Engineer: The target is a C40 family peptidase from Paenibacillus larvae, possibly just one domain of it.

Its sequence: TSKDVTLSAKKSNKSAGKQHTEKPADKQVKPATSKDVTSTDKKSIVSKATRQIGVPYLWGGTSPNGFDCSGLVTYIFKQQGINLPRTSSGMYGVGTSVSNPEQGDLVFFADGGKVFHVGIYVGGNQFISATDDGVKIDSLGNRYWNKFYIGAKKVI

The starting design, a 93-residue minibinder: MSKAEKLAKKALKSAEKLVASKNNKKLKNYYGKKTKKLVKELGKYATVDQIYKFGNELTKILKKSKDISLVAIMILQEELMEHVEERKKEEAQ

Predicted structure:
């Protein structure tokens, strides 16, 4: 269920008053608390990706000894039991397109219809990816990345 | 040298010229097409090990250059990984 992020007006407002549109008790089909599990999975993905910041770039790499862009993504998502295609182009072919990425969504970059890079969205218009400078945080608002950005996919 | 090694050498030289083309559109187009064609041919003949060796050499070229034209190299790296994945599936059968 969504967090009730109370917007403080200046003074004491009573309740937020906003309805959470998702019925909290609609019982996701997953074996346990599927909503809580999904939120924990997204936080876990972001946390795991963040721990890899600074790992050097290694073409073909899929471990903390070195990553390429899709290698990082496969490594992180495999720890959550999710097997993604090995290449960024393959990853772009799965999942559900989303206009507004959320934490844990994949963000994709292409030139001339050719996908060349993929990262993990971490909120705040930012993503983590393995670049030739290593694993780092970048912004979708950065001139370079914005030029090549083609969209996001929800894969969990 | 094997055919794959000859192709890799030609492709690397072409990739270096692609990066050296900087903002020259004619040269970028020429070497971009040349390198792409050579990488496709390399994928037909190279073993998985030869593809990894070539991909690591492309990474060195990428690290030497700091301009936006490196996207062409990154696209080639993705194409090479597709070749690797195809070969792995064939070997696992």
């Amino acid at each position: 269920t969504s967090k009730d992020v109370t917007l403080s007006a200046k003074k004491s407002n009573k309740s937020a008053g906003k309805q959470h549109t998702e019925k909290p008790a609609d019982k996701q089909v997953k074996p346990a608390t599927s909503k809580d599990v999904t939120s924990t999975d997204k936080k876990s993905i972001v946390s795991k990706a963040t721990r890899q910041i600074g790992v050097p770039y290694l073409w073909g790499g899929t471990s903390p000894n070195g990553f390429d862009c899709s290698g990082l993504v496969t490594y992180i998502f495999k720890q959550q039991g999710i097997n993604l295609p090995r290449t960024s182009s393959g990853m772009y072919g799965v999942g559900t397109s989303v206009s507004n990425p959320e934490q844990g969504d994949l963000v994709f970059f292409a030139d001339g219809g050719k996908v060349f890079h993929v990262g993990i969205y971490v909120g705040g218009n930012q993503f983590i990816s393995a670049t030739d400078d290593g694993v780092k945080i970048d912004s979708l608002g950065n001139r370079y990345w914005n030029k090549f950005y083609i969209g996001a996919k929800k894969v969990i | 040298m094997s055919k794959a090694e000859k192709l890799a050498k030609k492709a690397l030289k072409s990739a270096e010229k692609l990066v050296a083309s900087k903002n020259n559109k004619k040269l970028k187009n020429y070497y971009g097409k040349k390198t792409k064609k050579l990488v496709k041919e390399l994928g037909k003949y190279a073993t998985v090990d030869q593809i990894y060796k070539f991909g690591n050499e492309l990474t060195k070229i990428l690290k030497k250059s700091k301009d936006i034209s490196l996207v062409a190299i990154m696209i080639l790296q993705e194409e090479l990984m597709e070749h690797v994945e195809e070969r792995k599936k064939e070997e696992a059968q």

What is the site like?

Analyst: It includes the target's loop residues Tyr57 to Gly60, a polar stretch from Arg86 to Ser89, an aromatic patch of Phe116, Tyr144 and Phe148, and charged residues such as Lys114 and Asp132. The binder meets it mainly with its third and fourth helices. All the structures and binding effects here are computed rather than measured, so they may be mistaken.

Engineer: How do N56Q and I75L together change affinity for the target?

Analyst: They are predicted to raise it greatly, so this mutant becomes the parent sequence. In the third helix, Gln56 grazes target Leu58 and Trp59, as asparagine does. In the fourth, Leu75 keeps isoleucine's packing against target Lys114 and Phe116. Elsewhere some packing is lost, but binder Glu78 gains hydrogen bonds to target Ser89, and binder Lys63 a salt bridge to target Asp132. Better seating may explain the gain, though neither substitution can take the credit alone.

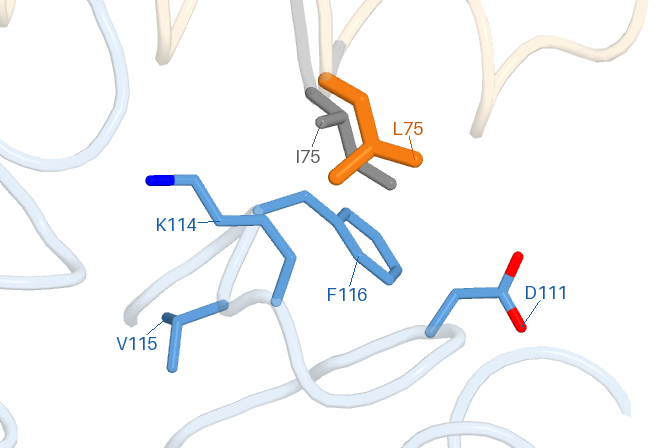
I75L beside target Lys114 and Phe116, with the old side chain gray, the new one orange and target residues blue. Here and below, any dashes link polar atoms that lie close in one sampled model; some don't hold up in repeat predictions, and the text doesn't count them.

Engineer: Is the mutant with L75M and E78D worse at binding than the parent sequence?

Analyst: Yes, it is predicted to be far worse. Met75 keeps leucine's partners, while Asp78 adds a salt bridge to target Lys114 but loses the bond to the Ser89 backbone. Binder Gln77 and Met81 also lose contacts with target Trp59. The shorter acid may pull the fourth helix out of place, although its effect isn't isolated.

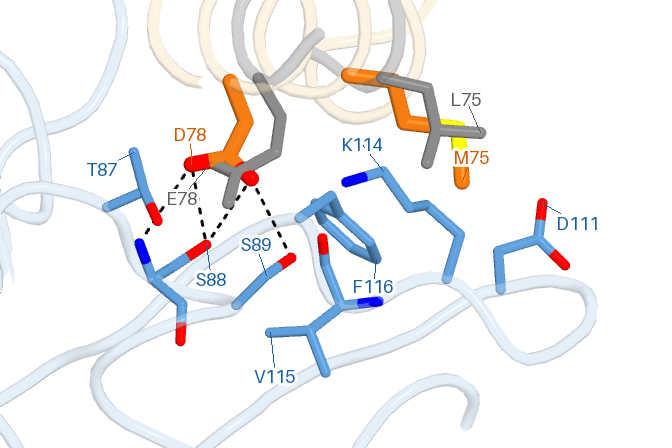
E78D and L75M with target Ser88, Ser89, Lys114 and Phe116.

Engineer: What is the expected binding outcome of Q56K?

Analyst: Probably unchanged binding, so the parent sequence stays. Glutamine only brushes target Leu58 and Trp59, and lysine brushes just Trp59. Such light contact may leave the added charge with little to do.

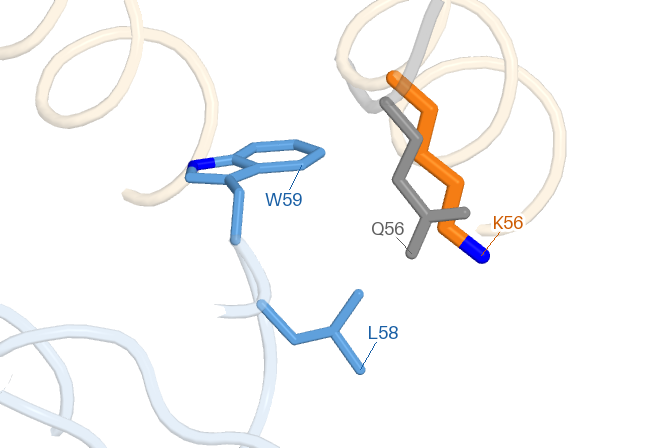
Q56K beside target Leu58 and Trp59.

Engineer: What does L75A do to affinity?

Analyst: It lowers the predicted affinity. Leucine rests against target Lys114 and Phe116, whereas alanine hardly reaches Phe116, and binder Glu78 loses its bonds to target Ser89. Hydrophobic bulk here seems to cover the aromatic ring and steady the nearby polar contacts.

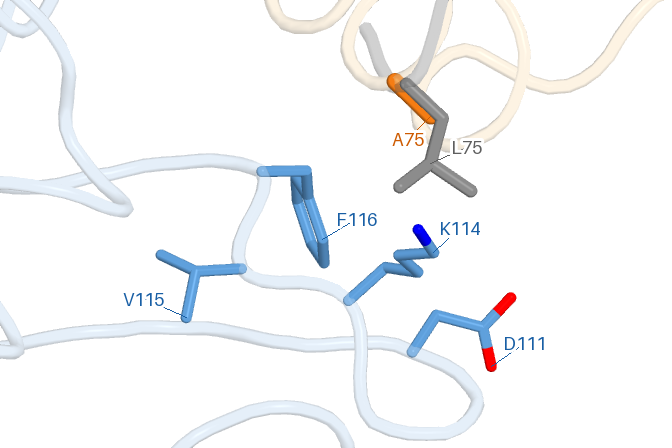
L75A beside target Lys114 and Phe116.

Engineer: Do E82I and E85R together weaken binding?

Analyst: Yes, modelled binding is much weaker. Further along the fourth helix, Ile82 trades a salt bridge with target Lys114 for packing on Thr87, and position 85 moves from target Arg86 to Thr87. Removing two acids and adding a positive charge near those basic residues is plausibly unfavorable, but each substitution's share is unknown.

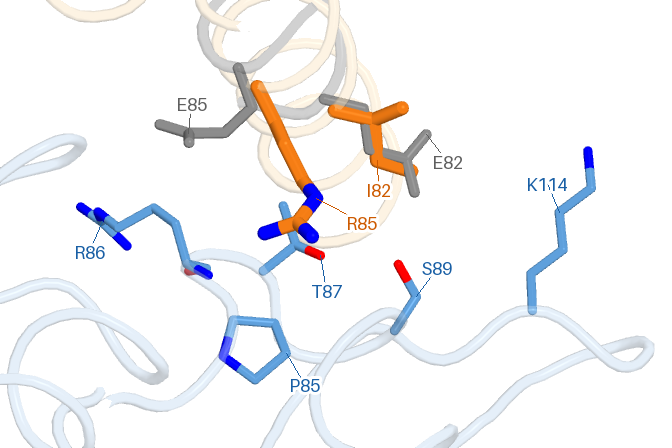
E82I and E85R with target Arg86, Thr87 and Lys114.

Engineer: What should we expect from E85Y?

Analyst: About the same predicted binding, and it isn't kept. Tyrosine lies against target Arg86 as glutamate does, suggesting that the negative charge is dispensable here. Around target Trp59, some binder contacts disappear and others form, perhaps balancing out.

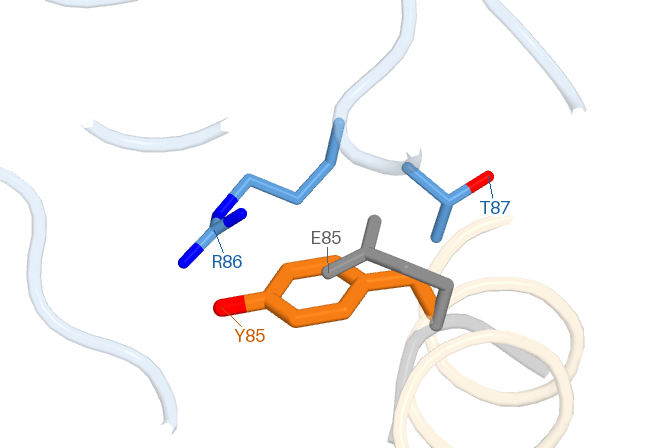
E85Y beside target Arg86 and Thr87.

Engineer: How does affinity respond to K63N with E85W?

Analyst: It is expected to fall. Asn63, in the third helix, gives up lysine's salt bridge and packing with target Asp132. Trp85 sits on target Pro85 instead of Arg86, and binder Glu82 loses its bridge to target Lys114. Either substitution could be responsible.

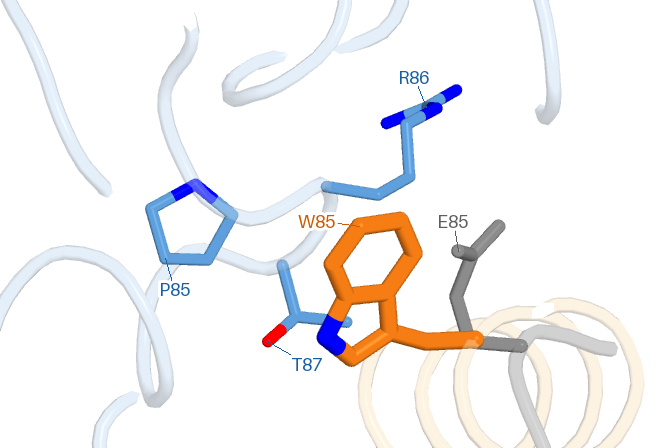
E85W with target Pro85, Arg86 and Thr87.

Engineer: Is the L70K mutant a weaker binder than the parent sequence?

Analyst: No, it is predicted to be stronger, and it becomes the new parent sequence. Leu70, in the fourth helix, only skims target Tyr144. Lysine also makes light contact with target Asp132 and Asp133. No salt bridge appears in this mutant, but a positive charge probably suits that acidic loop.

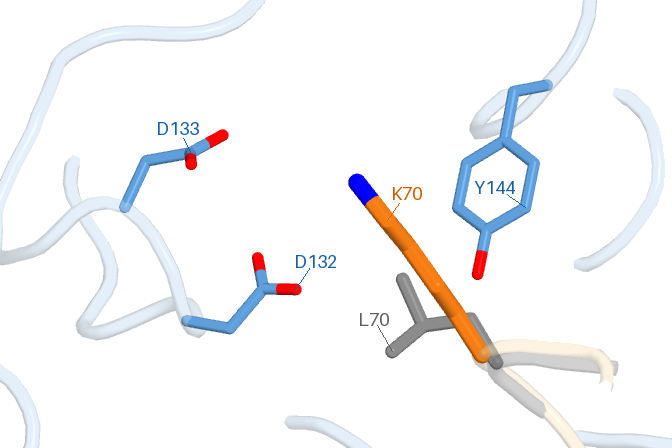
L70K with target Asp132, Asp133 and Tyr144.

Engineer: What is the expected outcome of G55S plus K70H?

Analyst: Probably diminished binding. Both add contact: Ser55, in the third helix, presses on target Trp59, and His70 packs against and hydrogen-bonds to target Asp132. However, binder Tyr52 leaves target Gly60, binder Gln56 loses a bond it now makes to the Trp59 backbone, and binder Glu82 loses its salt bridge. Serine may crowd the loop, or the mostly neutral histidine may be a poor replacement for lysine.

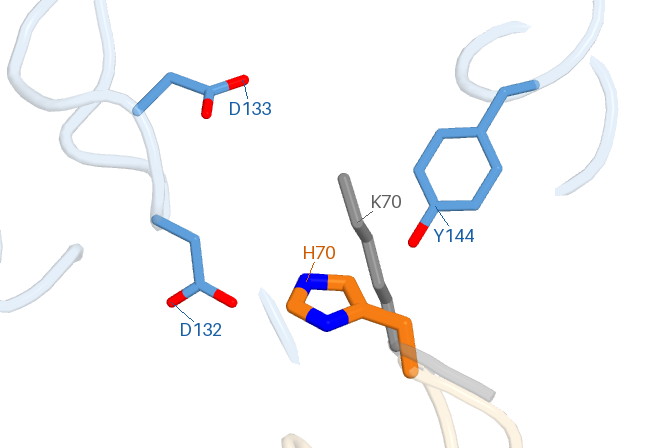
K70H with target Asp132, Asp133 and Tyr144.

Engineer: How does M81Y change affinity?

Analyst: Computed affinity drops sharply. Met81, in the fourth helix, nestles against target Trp59, Arg86 and Thr87. Tyrosine keeps those partners and adds hydrogen bonds to target Asp68, Arg86 and the Gly60 backbone, so the contacts don't explain the loss. A rigid ring may fit poorly where a flexible chain can adapt.

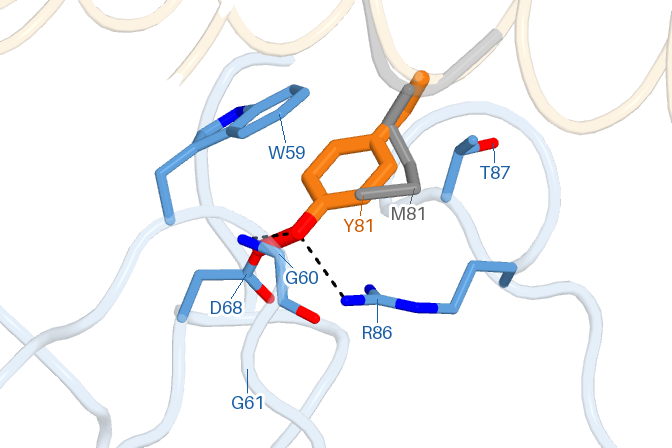
M81Y among target Trp59, Gly60, Asp68, Arg86 and Thr87.

Engineer: Does the K63Y mutant bind less well than the parent sequence?

Analyst: No, it is predicted to bind better, and it is carried forward. In the current parent sequence, Lys63 no longer forms its salt bridge and only grazes target Tyr57 and Asp132. Tyrosine packs against Asp132, so its broad ring may offer steadier contact than a mobile lysine.

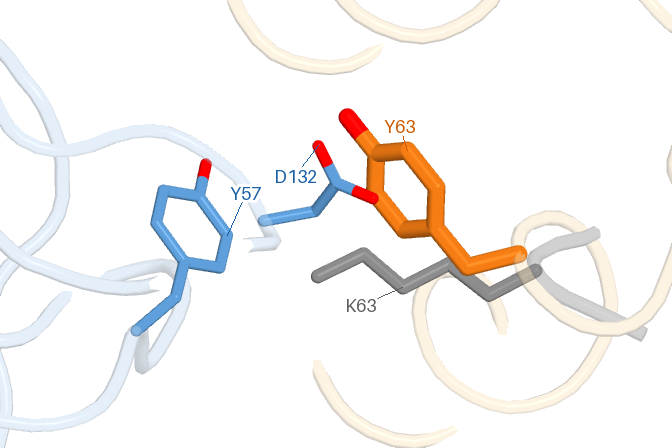
K63Y beside target Tyr57 and Asp132.

Engineer: What is the prediction for Q77D?

Analyst: Essentially unchanged binding, so glutamine stays. Both residues, in the fourth helix, hydrogen-bond to target Tyr57, rest on Trp59 and bond to it through their own backbone. The binder shifts and picks up packing on those two aromatics, with no clear benefit.

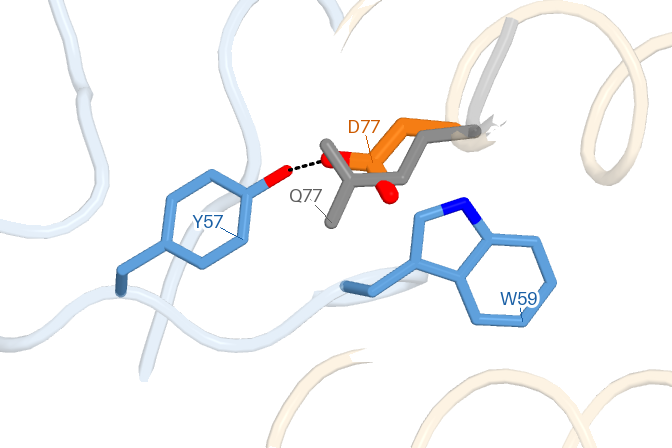
Q77D beside target Tyr57 and Trp59.

Engineer: How does E82W affect affinity?

Analyst: It leaves predicted affinity about where it is, and isn't adopted. The salt bridge to target Lys114 disappears, and tryptophan scarcely reaches target Thr87. That bridge seems to contribute little, so its loss alone is unlikely to explain the earlier result for E82I with E85R.

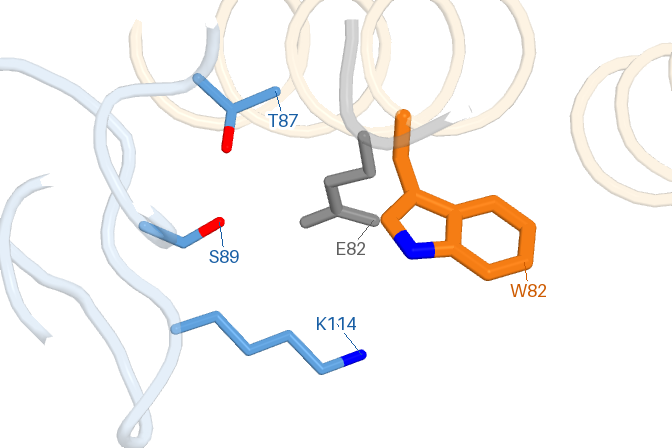
E82W with target Thr87, Ser89 and Lys114.

Engineer: Is the mutant with E78D and E85D worse than the parent sequence?

Analyst: Yes, its predicted binding is far weaker. Asp78 still bonds to target Ser88 and Ser89, but loses the Ser89 backbone bond and the packing on Ser88. Asp85 nearly loses touch with target Arg86, and binder Glu82 loses its bridge. Both mutants containing E78D fare very badly, which suggests that glutamate's reach matters, though each carries another substitution.

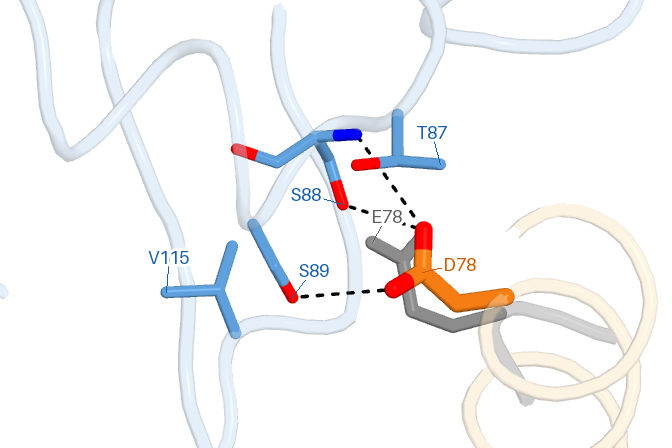
E78D with target Thr87, Ser88 and Ser89.

Engineer: What binding outcome is expected for Q77Y?

Analyst: Probably reduced binding. Tyrosine retains the packing and backbone bond with target Trp59, but replaces the hydrogen bond to target Tyr57 with packing. Since aspartate keeps that bond and is tolerated, the position appears to prefer a smaller polar partner for Tyr57.

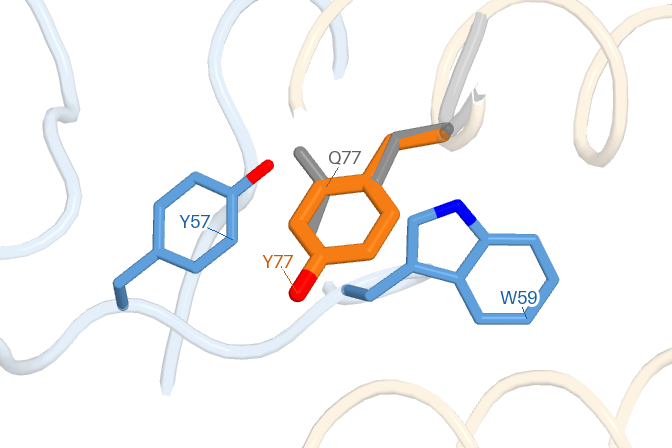
Q77Y beside target Tyr57 and Trp59.

Engineer: What does Q56R do to affinity?

Analyst: Little change is predicted, and the parent sequence stands. Arginine, like glutamine at this stage, lies against target Leu58 and bonds to the Trp59 backbone, so either long polar chain seems to serve. Binder Glu82 loses its bridge to target Lys114, again without evident cost.

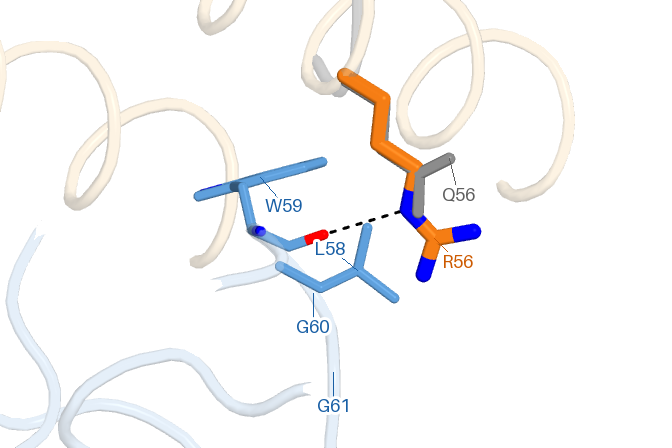
Q56R with target Leu58, Trp59 and Gly60.

Engineer: Is the L80V mutant worse at binding?

Analyst: No, it is predicted to be equivalent, and leucine is retained. Both side chains pack from the fourth helix onto target Trp59, and in the mutant binder Thr59 joins them. A smaller hydrophobic residue appears sufficient.

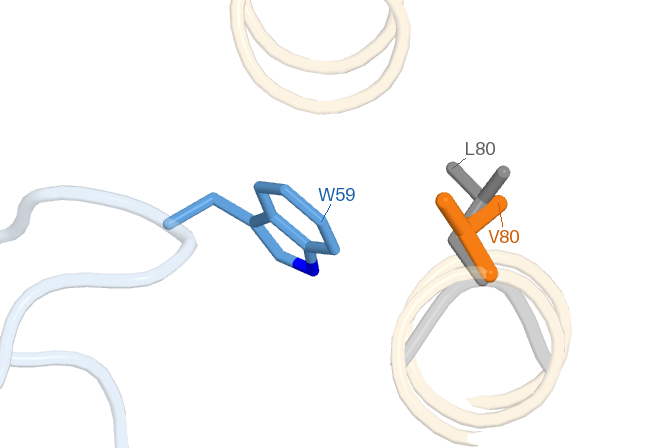
L80V beside target Trp59.

Engineer: Which design comes out best overall?

Analyst: The one carrying N56Q, K63Y, L70K and I75L. It is predicted to bind far better than the starting design, and its interface is modelled with confidence.

Its sequence: MSKAEKLAKKALKSAEKLVASKNNKKLKNYYGKKTKKLVKELGKYATVDQIYKFGQELTKILYKSKDISKVAIMLLQEELMEHVEERKKEEAQ

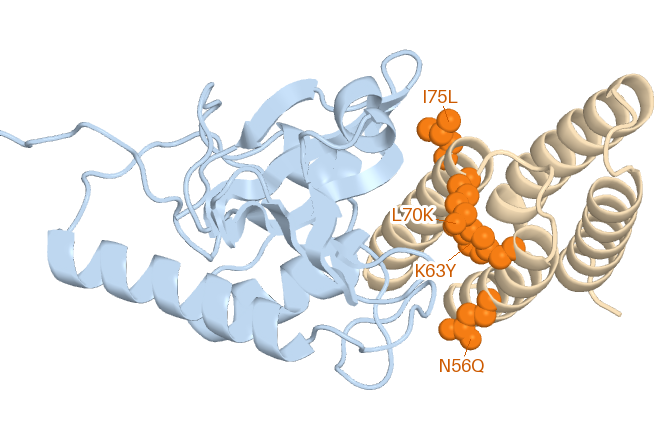
The final complex, with the target pale blue, the binder pale orange and side chains that differ from the start as orange spheres.

Engineer: So what does this target want from a binder?

Analyst: The predictions favor two hydrophobic patches and a precise polar anchor. Binder Tyr52, Leu80 and Met81 cover target Trp59, while binder Val71, Met74 and Leu75 cover target Phe116, although positions 52, 71 and 74 are untested. The apparent anchor is binder Glu78, long enough to bond to the side chains and backbones of target Ser88 and Ser89.

Near target Asp132, they favor tyrosine at binder position 63 and lysine at 70, which forms a salt bridge with it in the final design. Position 77 suits a modest hydrogen-bonding side chain, and 56 accepts several long polar ones. Positions 80, 82 and 85 each tolerate the single substitution tried.

They argue against shrinking binder Leu75 to alanine or placing tyrosine at 77 or 81. Less certainly, since the evidence comes from paired substitutions, they disfavor shortening Glu78 or making positions 82 and 85 more positive together. Extra contacts alone are no assurance of better predicted binding.